An antibody Fv against a copper chaperone from Acetobacteraceae

The starting design was an antibody Fv that lay across a largely helical face of its target, a copper chaperone from Acetobacteraceae. Every structure here was predicted, and every binding outcome was inferred from those models rather than measured.

Target sequence: MIRFHIPNMTCGGCAKGVAATIRDADPQAEAQVDLEKREVTVERASLDAVALAEHLLRDGWHAERLGG

Starting design, numbered sequentially along each chain: VH: QVQLVQSGAEVKKPGASVKVSCKASGYTFTSYGINWMRQAPGQGLEWMGWIRASNGATKYADKFQGRVTFTLDTSISTAYMELSRLRSDDTAVYYCARQIGLSGTLDYWGQGTLVTVSS VL: DVVMTQSPLSLPVTLGQPASISCRSSQSLLNEYGFNVLHWYLQKPGQSPQLLIYKASNRFSGVPDRFSGSGSGTDFTLKISRVEAEDVGVYYCMQGLQTPPTFGQGTKLEIK

In silico complex, binder last:
């Protein structure tokens, strides 16, 4: 389970964009978005957190890894 | 320090096949896609297709469908492109490049592999 | 296929002067998330292409700030504020929105 805070994920369209980036990079993973907290939880990831963050950042999502 | 190092130049006769390797280092190979492009002498860039290193899924440009195959050896972080039934107009420099993000950004490229097809 | 048209195709420039390269696409490159999926590459003589600008306006790591990209939809511009000798090469725009990804014909920048 990998978690990110994404300060620029401010709307439902942004949330869909974040999920699209994760699904394209890691088709087996499931992304759960909490828009109020601007957080995403990635379950069953085959990619590591560094790689997921790089994919998100390249697509313009300012992902910050959360502990735990 | 992301590097993609390709195999050396090849000379082939029409009708043969060629297999170009692309060895990755400096990153987790299975976490990014690999795209293949070619460039005929004095010409522009042409996309051939991609492979997702995490699961081996491929997409081939229609022009190459049926003649090109992308494969992986994840144990040595290496992607391969094999082009069969070569013709003289397949003479080109072939490039691999790492894909990142949904937008198809090709952030690091191999040095290129010249394949010459002549009778 | 999305057609990418660059102009000019040949761009002789005096050292220290600005340069501008246009790239036009046959379809809008704005995706549903508000990003323009247009990238710029430089191929220096004898080298492989290298990424300069991604998503129309974002400089890739290590790219000097004299390079900038702008534009939206179908019309995009790469600018070099002050051309240096190391900027010589062929510049390509590329769209990554539609499959197949396609490149412009290239703009050859050279010092006159």
């Amino acid at each position: 389970m990998i978690r990110f805070h994404i300060p620029n994920m401010t709307c439902g369209g942004c949330a869909k964009g974040v999920a699209a980036t994760i699904r394209d990079a890691d088709p087996q993973a499931e992304a759960q978005v909490d828009l109020e907290k601007r957080e995403v939880t990635v379950e069953r990831a085959s990619l590591d957190a560094v790689a997921l963050a790089e994919h998100l950042l390249r697509d313009g999502w300012h992902a910050e890894r959360l502990g735990g | 320090q992301v590097q993609l190092v390709q195999s050396g130049a090849e000379v082939k006769k029409p009708g043969a096949s060629v297999k170009v390797s692309c060895k990755a280092s400096g990153y987790t190979f299975t976490s990014y896609g690999i795209n293949w492009m070619r460039q005929a002498p004095g010409q522009g860039l042409e996309w051939m297709g991609w492979i997702r290193a995490s699961n081996g899924a491929t997409k081939y440009a229609d022009k190459f469908q049926g003649r090109v195959t992308f494969t992986l050896d994840t144990s040595i972080s290496t992607a391969y492109m094999e082009l069969s039934r070569l013709r003289s107009d397949d003479t080109a420099v072939y490039y691999c490049a790492r894909q990142i993000g949904l937008s198809g950004t090709l952030d690091y490229w191999g040095q290129g592999t010249l394949v010459t097809v002549s009778s | 296929d999305v057609v990418m048209t660059q102009s000019p195709l040949s761009l002789p420039v005096t050292l220290g002067q600005p340069a501008s390269i246009s790239c036009r696409s046959s379809q809008s490159l704005l995706n549903e998330y508000g990003f323009n999926v247009l990238h710029w590459y430089l191929q220096k003589p004898g080298q492989s292409p290298q990424l300069l600008i991604y998503k129309a306006s974002n400089r890739f790591s290590g790219v000097p700030d004299r390079f900038s990209g702008s534009g939206s939809g179908t019309d995009f511009t790469l600018k070099i504020s002050r051309v240096e000798a190391e900027d010589v090469g062929v510049y390509y725009c590329m769209q990554g929105l539609q499959t197949p990804p396609t490149f412009g014909q290239g703009t050859k920048l050279e010092i006159k």

The third heavy-chain loop reached from target Ala20 and Asp24 to the helix bearing Glu54, His55, Arg58 and Asp59. The first heavy-chain loop lay along target residues from Leu47 to His55, and the second met Asp24 and Pro27. The light chain covered the target around Lys16 and from Arg58 to Trp61. This design served as the first baseline.

1. Heavy-chain I100V shortened an isoleucine that rested against target Glu54, His55 and Arg58. Prediction placed the mutant above the baseline, and the change was kept. Valine held the same contacts, while heavy-chain Tyr32 gained packing against target Glu54. Heavy-chain Arg98 formed a salt bridge to that glutamate, though it also neared the like-charged target Arg58. Removing a methyl group may have let the neighbours settle closer.

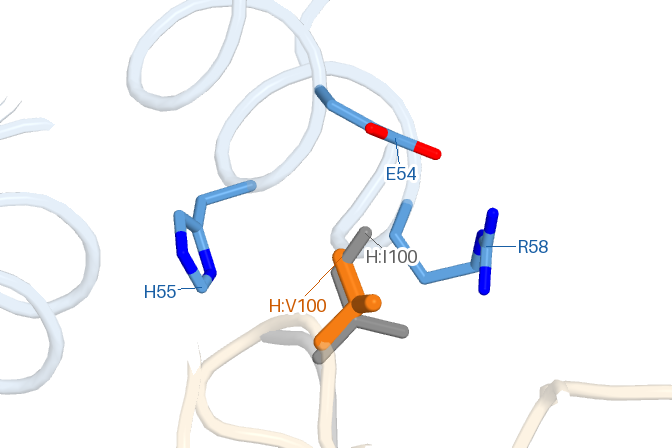
Heavy-chain I100V beside target Glu54, His55 and Arg58, with the old side chain gray, the new one orange and target residues blue. Throughout, dashed lines are the polar contacts of just the one model drawn; the discussion ignores those that don't recur across predictions.

2. Heavy-chain Y32W and L102K came together. The tyrosine had touched target Ala51, Glu54 and His55, hydrogen-bonding to the glutamate, and the leucine had lain against target Ala20 and Asp24. The pair left the Fv a weaker predicted binder and was dropped. Both new residues preserved the packing, but the bond to Glu54 disappeared, as did one from heavy-chain Thr28 to target Asp48. These losses perhaps outweighed added light-chain packing.

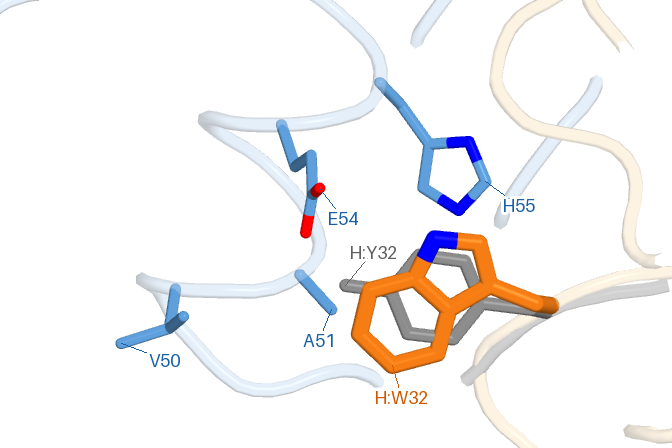
Heavy-chain Y32W with target Ala51, Glu54 and His55.

3. Heavy-chain S31L and R52Q replaced a serine that touched target Leu47 and an arginine that met target Pro27 and the backbone of Asp24. The computed verdict was strongly unfavorable. Leucine added contact with target Ala51, but glutamine made no lasting contact. Losing the arginine was a plausible cause, although this mutant did not separate the changes.

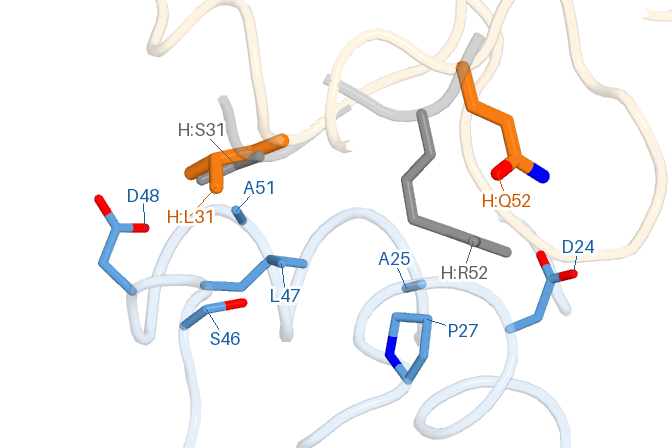
Heavy-chain S31L and R52Q with target Asp24, Pro27, Leu47 and Ala51.

4. Heavy-chain R98Y and G101H altered the arginine paired with target Glu54 and the glycine whose backbone bonded to target His55. Under these changes, predicted affinity fell steeply. The complex could not be modelled reliably, so new contacts were unknown. Either the missing charge or crowding at the glycine site could have been responsible.

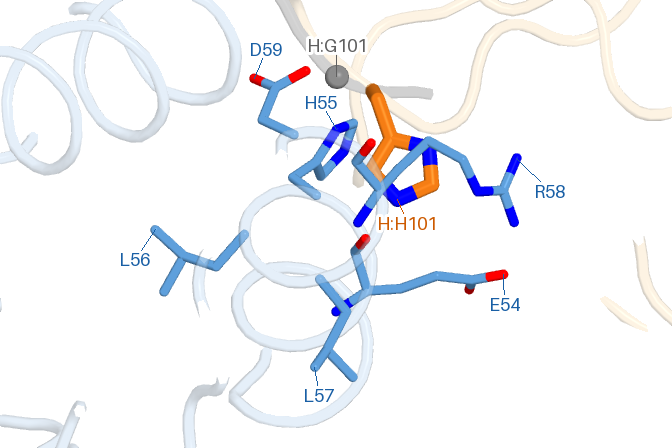
Heavy-chain G101H laid onto the baseline pose, near target Glu54, His55 and Arg58.

5. Heavy-chain R52W and T105W put tryptophans in place of the arginine beside target Asp24 and Pro27 and the threonine against target Arg58. Modelled binding was far down on the baseline. No dependable arrangement emerged. The large rings may have been hard to accommodate, and a positive charge near Asp24 was also gone.

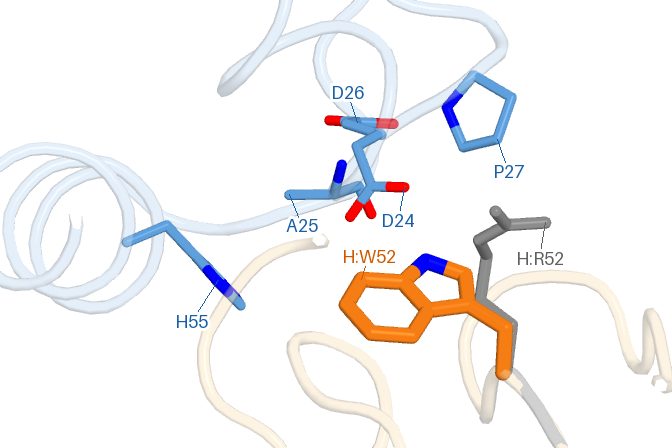
Heavy-chain R52W laid onto the baseline pose, near target Asp24, Pro27 and His55.

6. Heavy-chain V100Y enlarged the valine against target Glu54, His55 and Arg58, while light-chain Y54S removed a framework ring from that same arginine. The combination was predicted to be highly unfavorable for binding. The Fv's placement became uncertain. Crowding at the valine site seemed plausible, but neither change was tested alone.

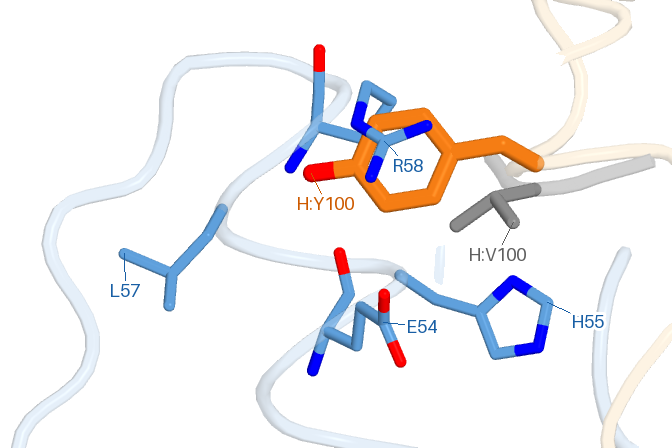
Heavy-chain V100Y laid onto the baseline pose, near target Glu54, His55 and Arg58.

7. Heavy-chain V100L alone changed the valine facing target Glu54, His55 and Arg58. The calculation put this mutant far below the baseline. Leucine reached the same residues, but heavy-chain Leu102 left target Ala20 and heavy-chain Asp107 left target Arg58. Valine and isoleucine both branch next to the backbone, so the loop may have depended on that shape.

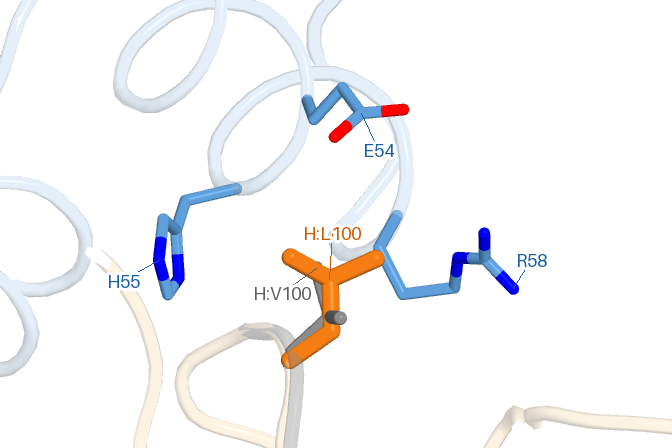
Heavy-chain V100L with target Glu54, His55 and Arg58.

8. Heavy-chain R52Q, now by itself, replaced the arginine at target Asp24 and Pro27. It left a much weaker binder in the prediction. Glutamine kept the hydrogen bond to the Asp24 backbone but lost the proline contact. That bond was evidently insufficient, which suggested that arginine's reach and its charge near the aspartate mattered.

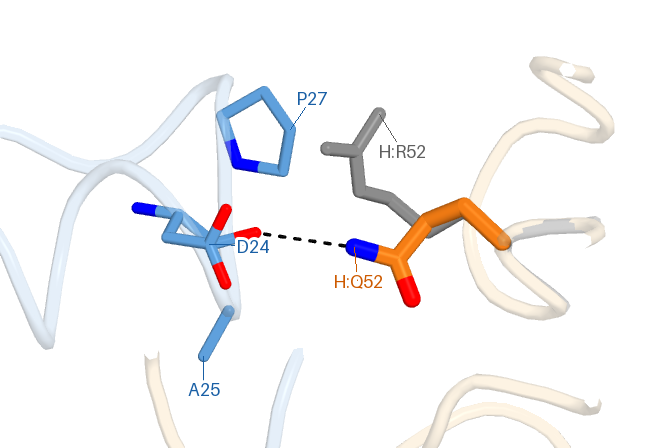
Heavy-chain R52Q with target Asp24, Ala25 and Pro27.

9. Heavy-chain S31G and Y32E removed the serine side chain from target Leu47 and the aromatic ring from target Ala51, Glu54 and His55. When their effect on binding was computed, the call was strongly unfavorable. The model gave no trustworthy contacts. A glutamate facing target Glu54 would probably have traded a hydrogen bond for repulsion.

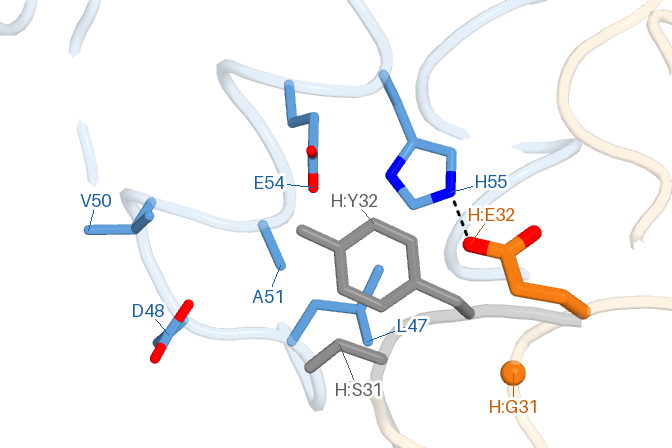
Heavy-chain S31G and Y32E with target Leu47, Ala51, Glu54 and His55.

10. Heavy-chain S31T and Q99F changed the serine at target Leu47 and a glutamine that only grazed target Asp24 and His55. With both in place, expected affinity dropped sharply. No binding geometry was convincing, and the earlier contacts did not explain so large a loss.

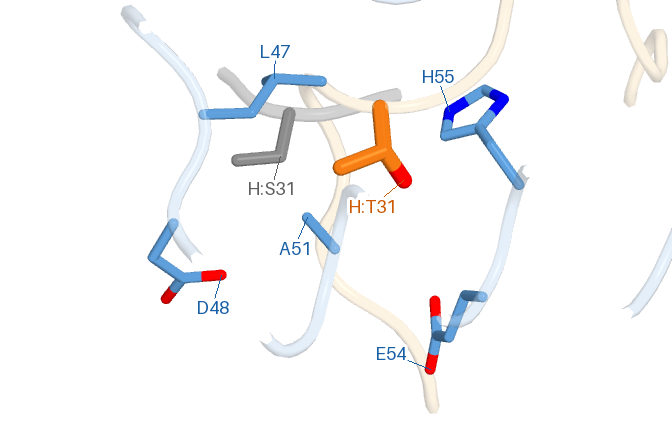
Heavy-chain S31T with target Leu47, Asp48, Ala51 and His55.

11. Heavy-chain S31G, again at target Leu47, was paired with light-chain Y33Q, whose tyrosine had covered target Lys16, Gly17 and Ala20. Predicted binding was about flat, and the baseline stayed. Glycine lost the leucine contact but kept the backbone bond to target His55. Glutamine bonded to the backbone of target Gly13 and touched Gly17 and Trp61. The new contacts may have offset those lost.

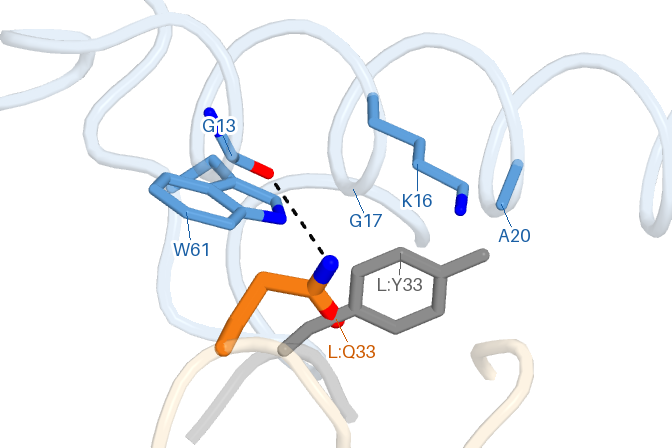
Light-chain Y33Q with target Gly13, Lys16, Gly17, Ala20 and Trp61.

12. Heavy-chain R98Y and G101Q replaced the salt-bridge partner of target Glu54 and the glycine bonded to target His55. The pair was very unfavorable for modelled binding. As in mutant 4, the Fv could not be placed with confidence. Both mutants removed the arginine and filled the glycine site, so the two possible causes remained entangled.

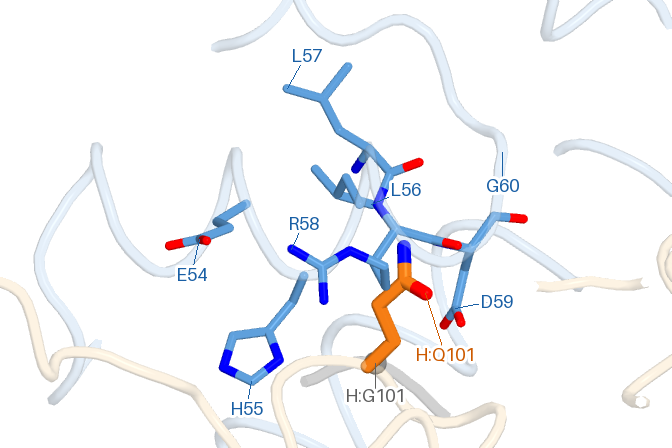
Heavy-chain G101Q laid onto the baseline pose, near target His55, Arg58 and Asp59.

13. Heavy-chain Y32T shrank the tyrosine that spanned target Ala51, Glu54 and His55. Prediction ranked it far beneath the baseline. Threonine merely brushed His55, and neighbouring heavy-chain Thr28 and Ser31 lost target Asp48 and Leu47, respectively. The tyrosine probably helped to seat the whole loop.

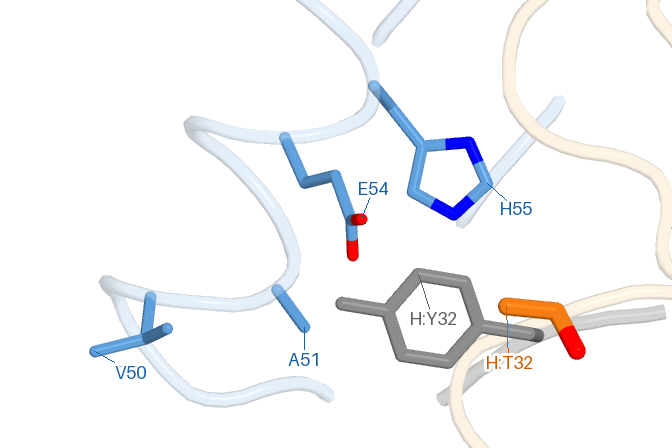
Heavy-chain Y32T with target Ala51, Glu54 and His55.

14. Heavy-chain S31Y enlarged the serine at target Leu47, and light-chain Y54T shortened the tyrosine against target Arg58. They made the Fv a stronger predicted binder, and both entered the baseline. Heavy-chain Tyr31 spread over target Leu47, Asp48 and Ala51, whereas the threonine scarcely reached Arg58. Heavy-chain Arg52 gained a salt bridge to target Asp24, and heavy-chain Leu102 reached target Thr21. These gains probably outweighed the losses, including the heavy-chain Thr28 bond to target Asp48, but neither change could be credited alone.

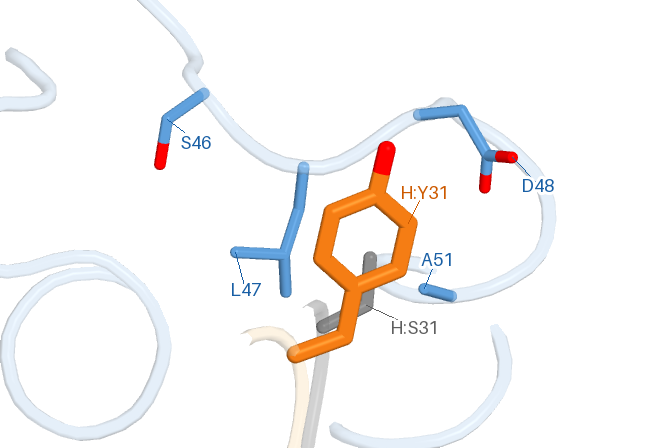
Heavy-chain S31Y with target Ser46, Leu47, Asp48 and Ala51.

15. Heavy-chain A53P and S54L changed an alanine with no persistent target contact and a serine that skimmed target Pro27. Their computed effect on binding was favorable, and both were carried forward. Leucine settled against target Ser46, while proline stayed off the target. Heavy-chain Arg52 lost Pro27 and its bond to the target Asp24 backbone but retained the salt bridge. New packing, a stiffer loop or both may have helped.

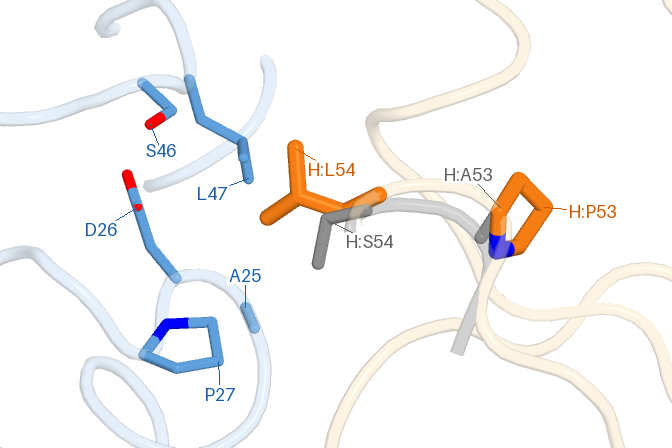
Heavy-chain A53P and S54L with target Pro27, Ser46 and Leu47.

16. Heavy-chain Y31I and light-chain F35L replaced two rings, the first on target Leu47, Asp48 and Ala51 and the second on target Gly60 and Trp61. Under this pair, predicted affinity went far down, and the baseline stood. No reliable complex resulted. Branched aliphatic groups may have been poor substitutes for a flat aromatic face at one or both sites.

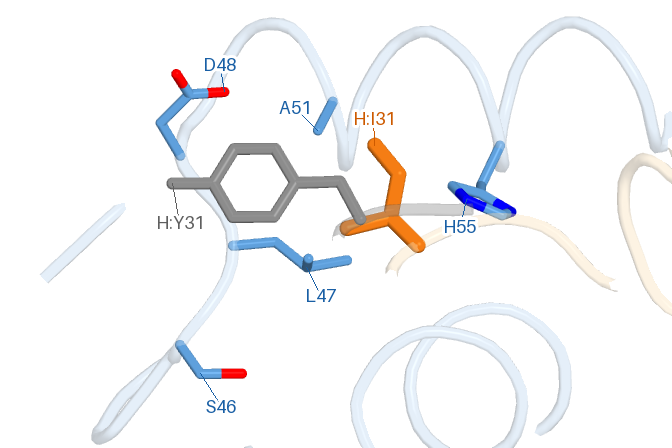
Heavy-chain Y31I with target Leu47, Asp48, Ala51 and His55.

The best design was mutant 15, which carried heavy-chain S31Y, A53P, S54L and I100V with light-chain Y54T. Its predicted binding was far better than that of the start, and its interface was modelled with confidence.

Final sequence: VH: QVQLVQSGAEVKKPGASVKVSCKASGYTFTYYGINWMRQAPGQGLEWMGWIRPLNGATKYADKFQGRVTFTLDTSISTAYMELSRLRSDDTAVYYCARQVGLSGTLDYWGQGTLVTVSS VL: DVVMTQSPLSLPVTLGQPASISCRSSQSLLNEYGFNVLHWYLQKPGQSPQLLITKASNRFSGVPDRFSGSGSGTDFTLKISRVEAEDVGVYYCMQGLQTPPTFGQGTKLEIK

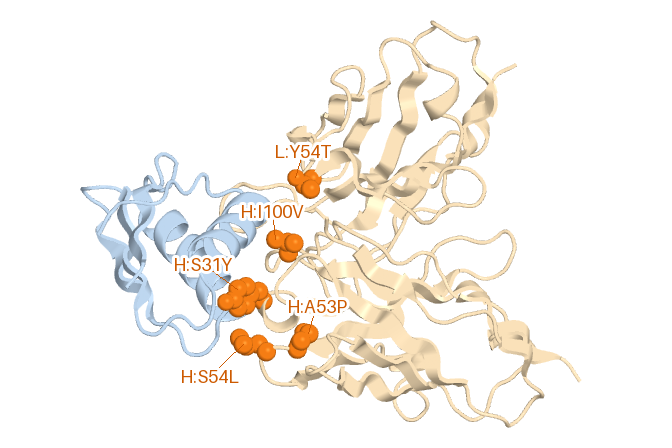
The final complex, with the target pale blue, the binder pale orange and side chains that differ from the start as orange spheres.

The predictions favored a close fit against target Glu54, His55, Arg58 and Asp59. On the heavy chain, this meant a compact valine at position 100 and a tyrosine at 32 that could both pack and hydrogen-bond. Heavy-chain Arg52 and Arg98 supplied positive partners for target Asp24 and Glu54, with the evidence clearer for Arg52. Heavy-chain Gly101, Leu102 and Ser103 provided backbone hydrogen bonds to target His55 and Asp59.

Around this core, the favored design set heavy-chain Tyr31 and Leu54 against the target surface from Ser46 to Ala51, with proline at heavy-chain position 53. It kept light-chain Phe35 on target Trp61 and accepted a small threonine at light-chain position 54. All these preferences came from paired changes. The predictions argued against leucine at heavy-chain 100, a short side chain at heavy-chain 32 and loss of the heavy-chain Arg52 charge. Every mutant that put a new aromatic ring into the third heavy-chain loop also fared far worse, although each carried a second change.